A nanobody against thioredoxin from Calditrichota

Target sequence: MEKSNEIFEKINSSALLVAYFSHAECNICKVLRPKVKELVSNYPDVDFLYIDIYENPVLRGQMLVFAVPTIIFFINGREVKRFNRHISIQDITELLNRISGE

Starting nanobody: QVQLVESGGGSVQAGGSLRLSCAASGNTKSINIMGWFRQGPGKEREGVASIRLSYGTTYYTDSVKGRFTISQDNAKNTIYLQMNSLKPEDTAMYFCAGDDSITDRILKPSSYEYWGRGTQVTVSS

Structure prediction before any mutation:
């Protein structure tokens, strides 16, 4: 299966998914990525997917990702929230708690 | 975190077979690609065979096509490398790797965050 189709199908088939948009040369992304991954790992119902914007220009364009890091929350493939510019671990945590229903 | 543990390495004569295993543990639900890499004496680490786990799409370096087969057991979070018709040039330390991205660069070491310690494969002539 083509990579871009596989990514779209992962997003569409996951009940809850956090997409982390980045690239290898983003120093802020390197610091934030492990924090977000660890946070999401505490929620067994939530999938995490790392997306390199240079490897995935179609996805970058379709999701309108103009800056990194950008974190997008999906519920059954539908974008429900986007974080960029002022990314807060506390805000992400509050959203995860609300979505996960605990 | 993710831990990867390889097993199945050893010594074999040319033409022989070995089967490597790599078991993943920890936060494995986020692992989307896994692969086998190898490093011979004085050489850079190179991709051997890799798999995108969701649909089982496999990739092989040209020198092992038709001889090596990568496979997965989703229930055990384990991948395998069946190595047939082994040659002395296959002698190397074999590493298991994994990552949470989905990429076409699945045979590049730089695509992988998680690494095992490696298992030695030695093929004598």
């Amino acid at each position: 299966m083509e990579k871009s189709n596989e990514i779209f199908e992962k997003i569409n088939s996951s009940a809850l998914l956090v997409a982390y948009f980045s690239h290898a040369e983003c120093n802020i992304c390197k610091v934030l990525r492990p924090k977000v991954k660890e946070l999401v790992s505490n929620y067994p119902d939530v999938d995490f997917l790392y997306i390199d914007i240079y490897e995935n220009p179609v996805l970058r364009g379709q999701m309108l990702v103009f800056a990194v890091p950008t974190i997008i929350f999906f519920i059954n493939g539908r974008e429900v929230k986007r974080f960029n510019r002022h990314i807060s671990i506390q805000d992400i945590t509050e959203l995860l708690n609300r979505i996960s229903g605990e | 975190q993710v831990q990867l543990v390889e097993s199945g390495g050893g010594s074999v004569q040319a033409g022989g077979s070995l089967r490597l295993s790599c078991a993943a543990s920890g936060n494995t639900k986020s692992i989307n690609i896994m692969g086998w890499f190898r490093q011979g004496p004085g050489k850079e680490r190179e991709g051997v065979a890799s798999i995108r786990l969701s649909y089982g799409t496999t990739y092989y370096t040209d020198s092992v096509k038709g001889r090596f087969t990568i496979s997965q057991d989703n229930a055990k979070n384990t991948i395998y490398l069946q190595m047939n018709s082994l040659k002395p040039e296959d002698t190397a330390m074999y590493f298991c790797a994994g990552d949470d991205s989905i990429t076409d660069r699945i045979l590049k070491p730089s695509s992988y965050e998680y690494w095992g310690r490696g298992t030695q494969v030695t093929v004598s002539s």

The site spans the target's N-terminal helix (K3, E6, I7, E9, K10), a second helix (R33, K37, S41), a strand (D47 to D52) and nearby loops. The nanobody's CDR1 sits by target K10, S41 and P44, CDR2 meets the start of the first helix, and CDR3 reaches across the strand to both helices and target E55. Numbering is sequential along each chain, without an antibody numbering scheme.

All structures and effects on binding here are computed, and none is measured. Each candidate carries swaps in the nanobody and is compared with the parent, the best design so far.

1. S101V+I102R. In CDR3, S101 rests on target Y50, and I102 lies against target E6, I7 and L49. Taken together, the swaps appear to disfavor predicted binding. The candidate has no reliable placement on the target and is dropped. Arginine brings a charge to a partly hydrophobic patch, a plausible cost, though valine may contribute too.

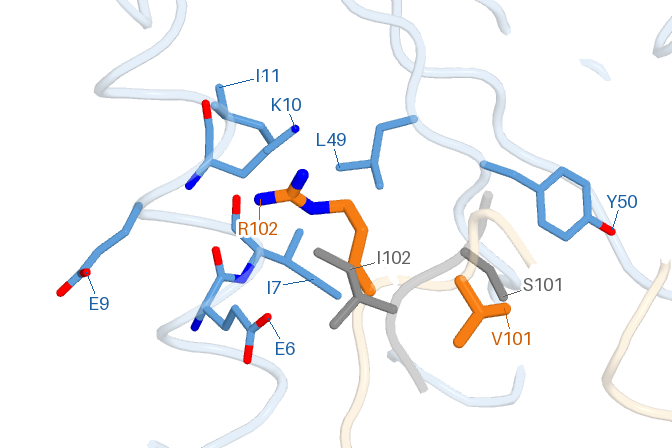
I102R and S101V laid onto the parent's pose near target E6, I7, L49 and Y50, with old side chains gray, new ones orange and target residues blue. Throughout, dashed lines are the polar contacts of just the one model drawn; a bond that most other predictions lack is treated as absent in the text.

2. S101G+D104S. S101 touches target Y50, while D104, also in CDR3, forms a salt bridge with target K3. Predicted binding outlook: likely negative. No dependable pose emerges, and the parent stays. Glycine may loosen the loop and serine gives up a charge pair, but their effects cannot be separated here.

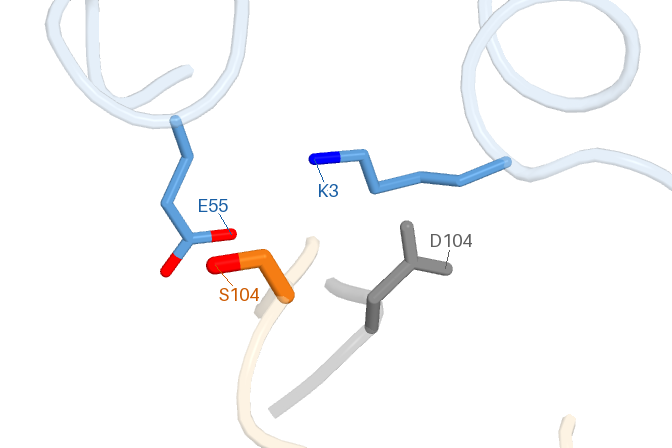
D104S laid onto the parent's pose beside target K3 and E55.

3. N32Y+D104S+E113Y. N32 in CDR1 hydrogen-bonds to target K10, and in CDR3, D104 and E113 pair with target K3 and K37. Where these swaps are made, predicted affinity climbs sharply, and the candidate becomes the parent. Y32 lies against target K10, F48 and L49 and hydrogen-bonds to the F48 backbone, as nanobody S30 now does too. S104 still touches target K3, and its backbone bonds to target E55. Y113 and its neighbor Y114 lean on target K37, while nanobody R52 loses some contact with target M1 and E6. Broad aromatic contact plausibly outweighs the lost salt bridges, though no swap can be credited alone. D104S, shared with candidate 2, is evidently tolerable in this company.

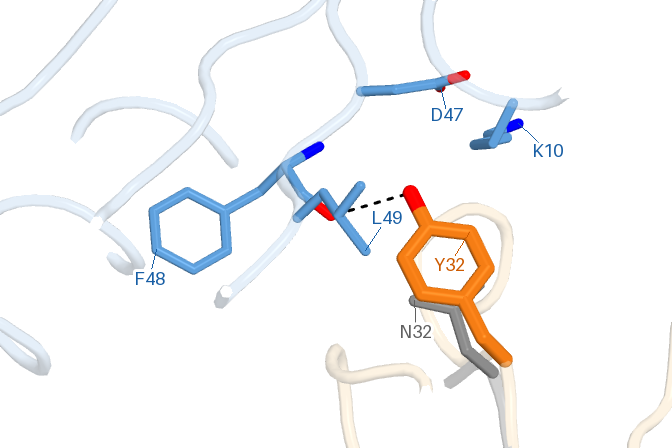
N32Y with target K10, D47, F48 and L49.

4. Y32I+Y55F+S104Y. Y32 covers target K10, F48 and L49. Y55 in CDR2 touches target M1 and E6 and hydrogen-bonds to E9, and S104 sits by target K3 and E55. Applied to the parent, the set strongly disfavors modelled binding. The pose becomes uncertain and the swaps are discarded. Two hydrogen-bonding tyrosine hydroxyls disappear at once, and a ring at 104 may crowd the loop.

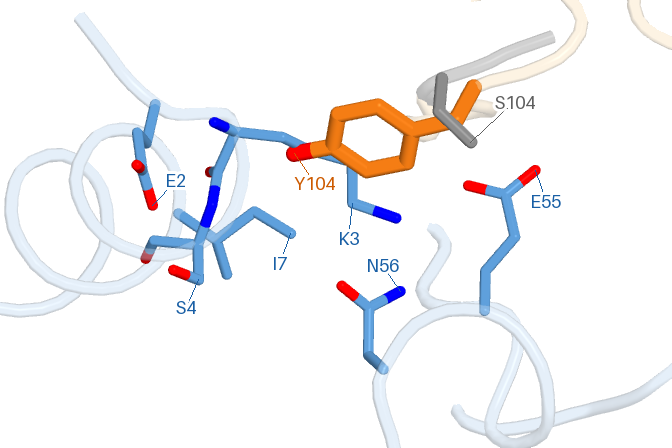
S104Y laid onto the parent's pose near target K3, I7 and E55.

5. K29L+S30G+D100W+Y113H. K29 in CDR1 pairs with target D47 and bonds to the P44 and V46 backbone, and S30 bonds to the target F48 backbone. D100 in CDR3 forms salt bridges with target R33 and K37, and Y113 leans on that same lysine. As a group, the swaps appear very unfavorable for predicted binding. With no credible pose, none is kept. Stripping polar partners from both the strand and the basic helix is a likely cause.

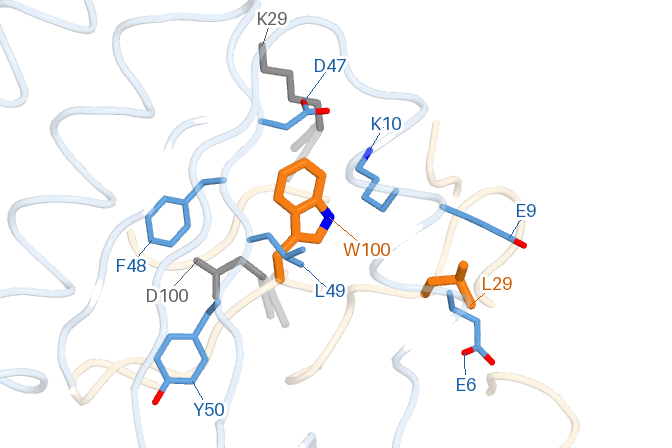
D100W and K29L with target D47, F48, L49 and Y50.

6. S101I+R105N. S101 rests on target Y50, and R105 in CDR3 pairs with target D52 and E55. Computed binding outlook: strongly negative. The nanobody finds no convincing position, so the parent stands. Asparagine cannot replace the positive charge facing those two acids, and branched isoleucine may fit poorly beside the target's tyrosine.

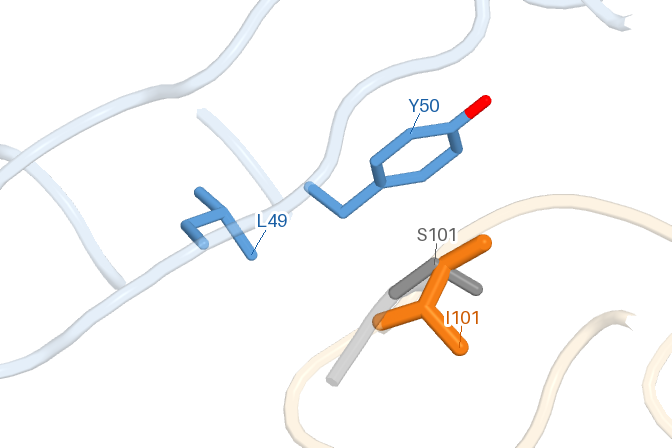
S101I beside target L49 and Y50.

7. S54I+Y55D+I102V. S54 in CDR2 only grazes target E6, Y55 contacts target M1, E6 and E9, and I102 lies on target E6, I7 and L49. With these swaps, expected affinity falls steeply. The candidate lacks a trustworthy pose and is set aside. Aspartate at 55 would face two glutamates, which suggests repulsion, and valine offers less hydrophobic surface at 102.

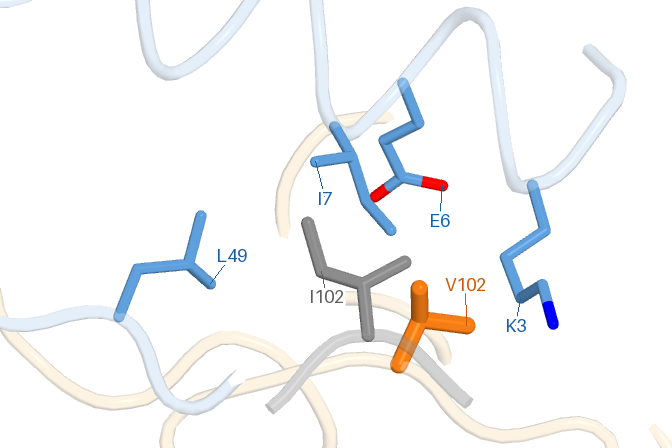
I102V laid onto the parent's pose among target K3, E6, I7 and L49.

8. N27W+Y55I. N27 in CDR1 touches target S41, and Y55 lies along the target's first helix, bonded to E9. Made in the parent, the pair heavily disfavors predicted binding. No clear binding mode remains, and neither swap goes forward. Isoleucine has neither the flat ring nor the hydroxyl that seem to suit this helix, and tryptophan may be too bulky at 27.

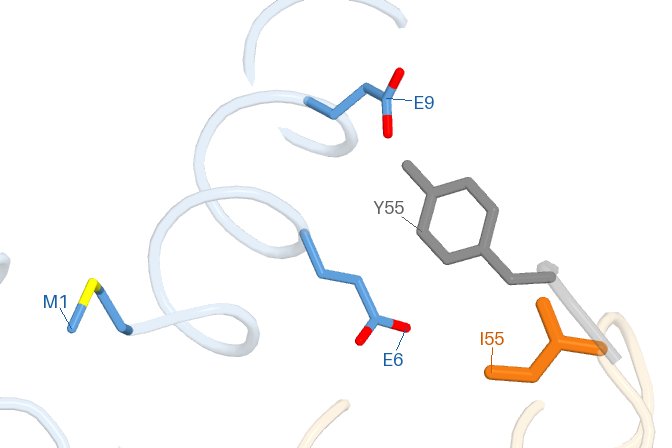
Y55I with target M1, E6 and E9.

9. D100H+I102M+Y113K+Y114E. D100 pairs with target R33 and K37, I102 sits on target I7 and L49, and both CDR3 tyrosines touch target K37, with Y114 hydrogen-bonded to it. Taken together, these appear to weaken modelled binding greatly. The placement is unreliable and the parent is retained. Probably too much changes around target K37, which loses its aspartate partner and both rings and may be repelled by the new lysine.

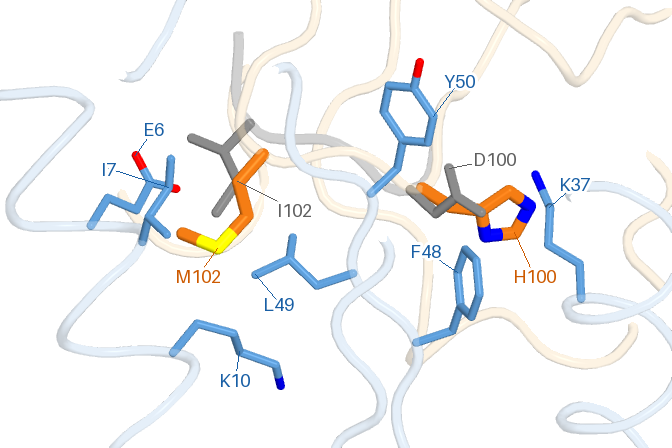
I102M and D100H laid onto the parent's pose near target I7, K37, F48, L49 and Y50.

10. N27H+Y55R+D99L+D100F. N27 touches target S41 and Y55 bonds to target E9. In CDR3, D99 pairs with target R33, and D100 with both R33 and K37. Predicted binding outlook: very poor. There is no settled pose, and the set is dropped. Hydrophobic side chains in place of both aspartates would leave the target's basic patch without those counter-charges, a likely part of the loss.

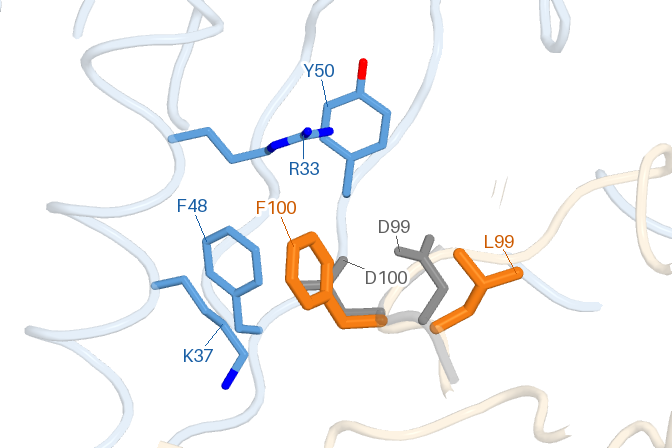
D100F and D99L with target R33, K37, F48 and Y50.

11. I102V+Y113H. I102 contacts target E6, I7 and L49, and Y113 rests on target K37. Where both are swapped, computed affinity drops sharply. No well-defined pose is found, so the parent stays. Each swap shrinks a packing side chain, which may matter, but the contacts do not explain so large a loss from such modest changes.

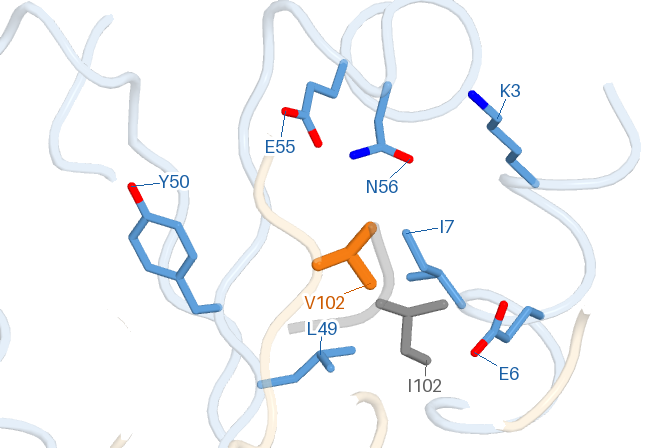
I102V with target E6, I7, L49 and Y50.

12. D99N+D100N+S101A. The two aspartates face target R33, D100 also pairs with target K37, and S101 touches target Y50. Applied to the parent, the trio strongly disfavors expected binding. It yields no dependable complex and is not kept. Asparagine preserves roughly the shape of aspartate without its charge, which points to charge as important here, although S101A clouds that reading.

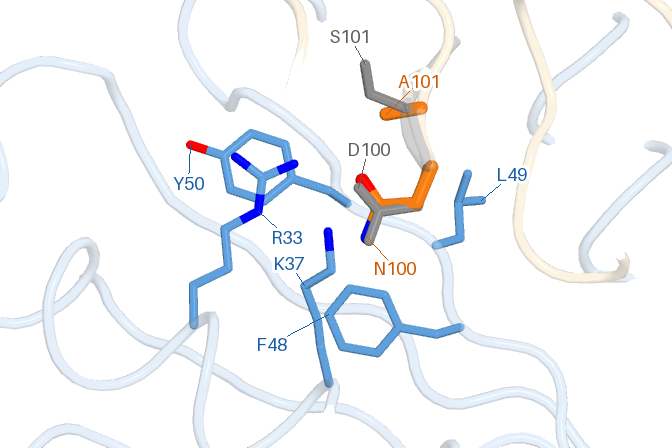
D100N and S101A laid onto the parent's pose near target R33, K37, F48 and Y50.

13. K29Y+D100S+Y113F. K29 pairs with target D47 and bonds to the adjacent loop backbone, D100 pairs with target R33 and K37, and Y113 leans on target K37. In combination, they appear to hurt predicted binding badly. The pose is left in doubt and the parent is unchanged. Phenylalanine keeps the ring at 113, so the salt bridges given up at 29 and 100 are the likelier explanation.

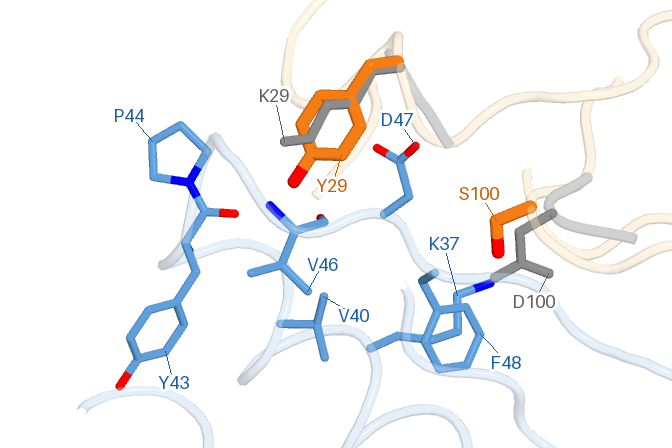
D100S and K29Y laid onto the parent's pose near target K37, P44, V46, D47 and F48.

14. Y32F+S104Y. Y32 packs against target K10, F48 and L49 and bonds to the F48 backbone, while S104 lies by target K3 and E55. Modelled binding outlook: strongly negative. Without a reliable pose, the pair is discarded. The missing hydroxyl at 32 could be responsible, but S104Y also appears in candidate 4, so bulk at 104 could account for both results.

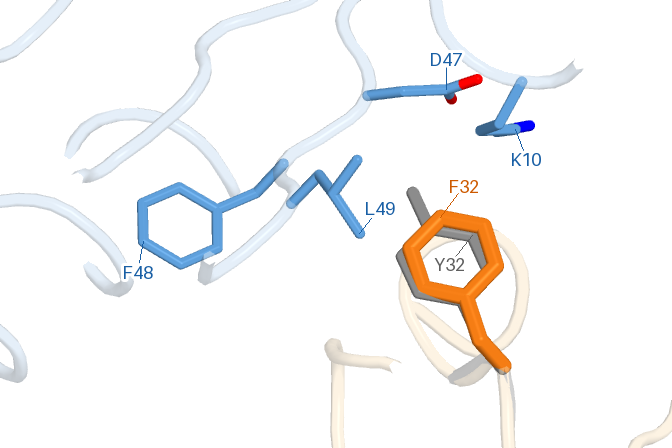
Y32F laid onto the parent's pose beside target K10, D47, F48 and L49.

15. Y55I+D100V+S101V+I102Y. Y55 bonds to target E9. Residues 100 to 102 run along target F48, L49 and Y50, with a backbone-to-backbone hydrogen bond from D100 to target Y50. With this set, predicted affinity plunges. No convincing placement results, and the parent remains. Rebuilding three consecutive residues may disturb the fit against the strand, besides removing the charge at 100.

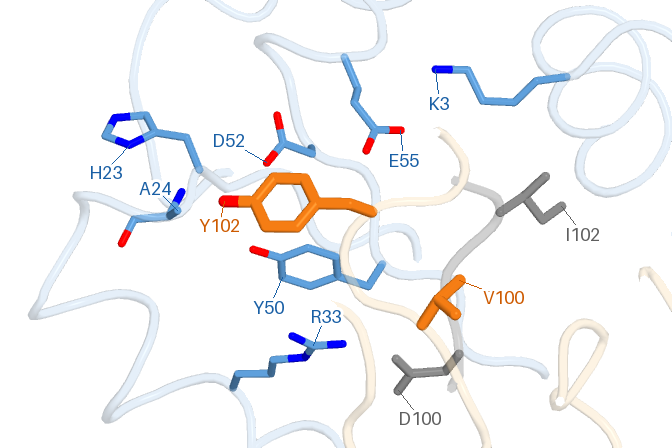
I102Y and D100V laid onto the parent's pose, with target K3, R33, Y50, D52 and E55 drawn.

16. S54K+S111A. S54 brushes target E6, and S111 in CDR3 has no lasting contact with the target. Applied to the parent, the pair favors predicted binding, and this candidate is the new parent. K54 lightly touches target E6, E9 and S13, while A111 stays clear of the target. A positive charge near two glutamates may help, but no salt bridge appears, and the contacts leave the gain largely unexplained.

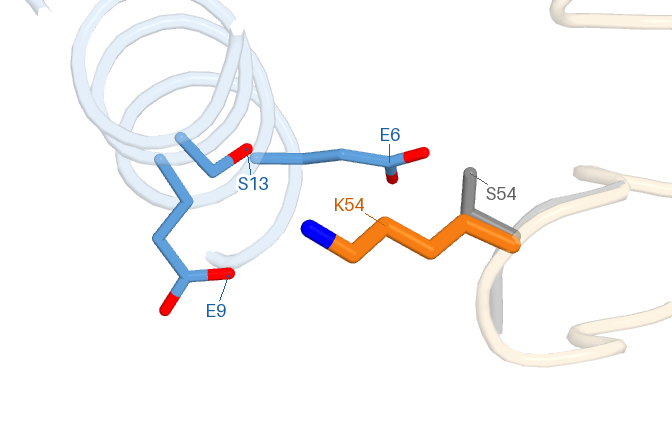
S54K near target E6, E9 and S13.

17. Y32D+D100N+I102V+T103E. Y32 and I102 both touch target L49, D100 pairs with target R33 and K37, and T103 in CDR3 hydrogen-bonds to target E55. Taken together, the swaps appear highly unfavorable for computed binding. The candidate has no secure pose and is dropped. It gives up hydrophobic surface and the charge at 100, and glutamate at 103 probably repels target E55.

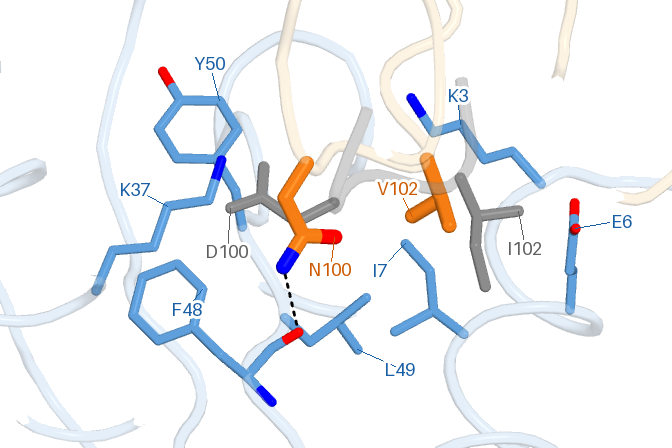
I102V and D100N with target I7, K37, F48, L49 and Y50.

18. K29R+T103R+S104N+K108S. K29 pairs with target D47 and bonds to the P44 and V46 backbone. T103 and S104 hydrogen-bond to target E55, S104 also touches target K3, and K108 in CDR3 makes no steady contact. Predicted binding outlook: likely positive, and the candidate becomes the parent. R29 keeps the links to target D47 and P44, losing the V46 bond but touching D45. R103 forms a salt bridge with target E55, N104 holds only the contact with target K3, and S108 remains off the interface. Elsewhere, nanobody R52 regains contact with target M1 and K3, Y55 packs against target E9, and Y114 stops packing against target K37. The new charge pair at 103 is a plausible source of the gain, though it is not tested alone.

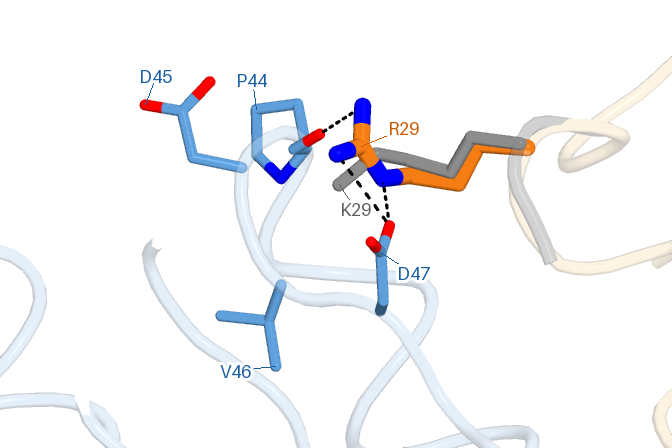
K29R with target P44, D45, V46 and D47.

19. S30V+S101V. S30 touches target F48 and hydrogen-bonds to its backbone, and S101 rests on target Y50. Where both serines become valine, expected affinity falls a long way. No reliable pose survives, and the parent is kept. Valine cannot make the side-chain hydrogen bond at 30, and its branching may crowd the strand at either position.

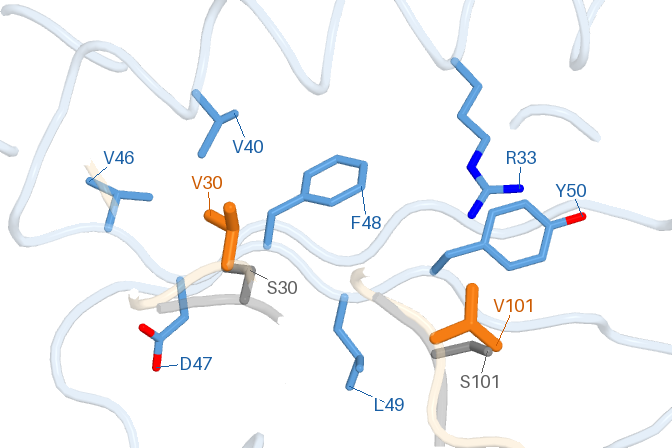
S30V and S101V with target D47, F48, L49 and Y50.

The best design is candidate 18, which carries N32Y+S54K+S111A+E113Y+K29R+T103R+D104N+K108S relative to the start. Its modelled interface is confident, and it is predicted to bind far better than the starting nanobody.

Final sequence: QVQLVESGGGSVQAGGSLRLSCAASGNTRSIYIMGWFRQGPGKEREGVASIRLKYGTTYYTDSVKGRFTISQDNAKNTIYLQMNSLKPEDTAMYFCAGDDSIRNRILSPSAYYYWGRGTQVTVSS

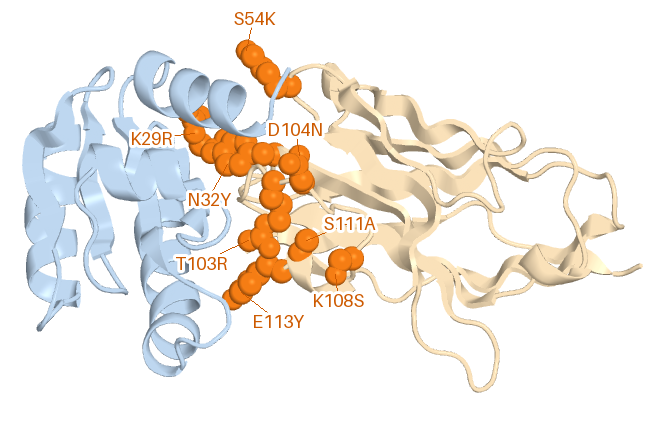
The whole final complex, with the target pale blue, the nanobody pale orange and side chains that differ from the start as orange spheres.

The predictions favor a binder that covers the target's strand and matches the charges around it, with the caveat that every swap is tested in company. At the center, they favor tyrosine at 32 and serine at 30, both bonded to the target F48 backbone, serine at 101 against target Y50, and isoleucine at 102 on target I7 and L49. Every candidate that changes 101 or 102 fares worse, whether the replacement is larger or smaller.

Around that center, the favored pattern is aspartate at 99 and 100 for target R33 and K37, with tyrosines at 113 and 114 beside them. Positive side chains suit the target's acids: lysine or arginine at 29 for D47, arginine at 52 for E6, arginine at 103 for E55, and possibly lysine at 54. Tyrosine at 55 lies along the target's first helix and bonds to E9, and a small polar residue at 104 suffices beside target K3.

The predictions argue against neutralizing 99 or 100, placing acids opposite the target's glutamates, putting a bulky ring at 104, replacing the tyrosines at 32 or 55, and trading the small serines along the strand for branched hydrophobic residues.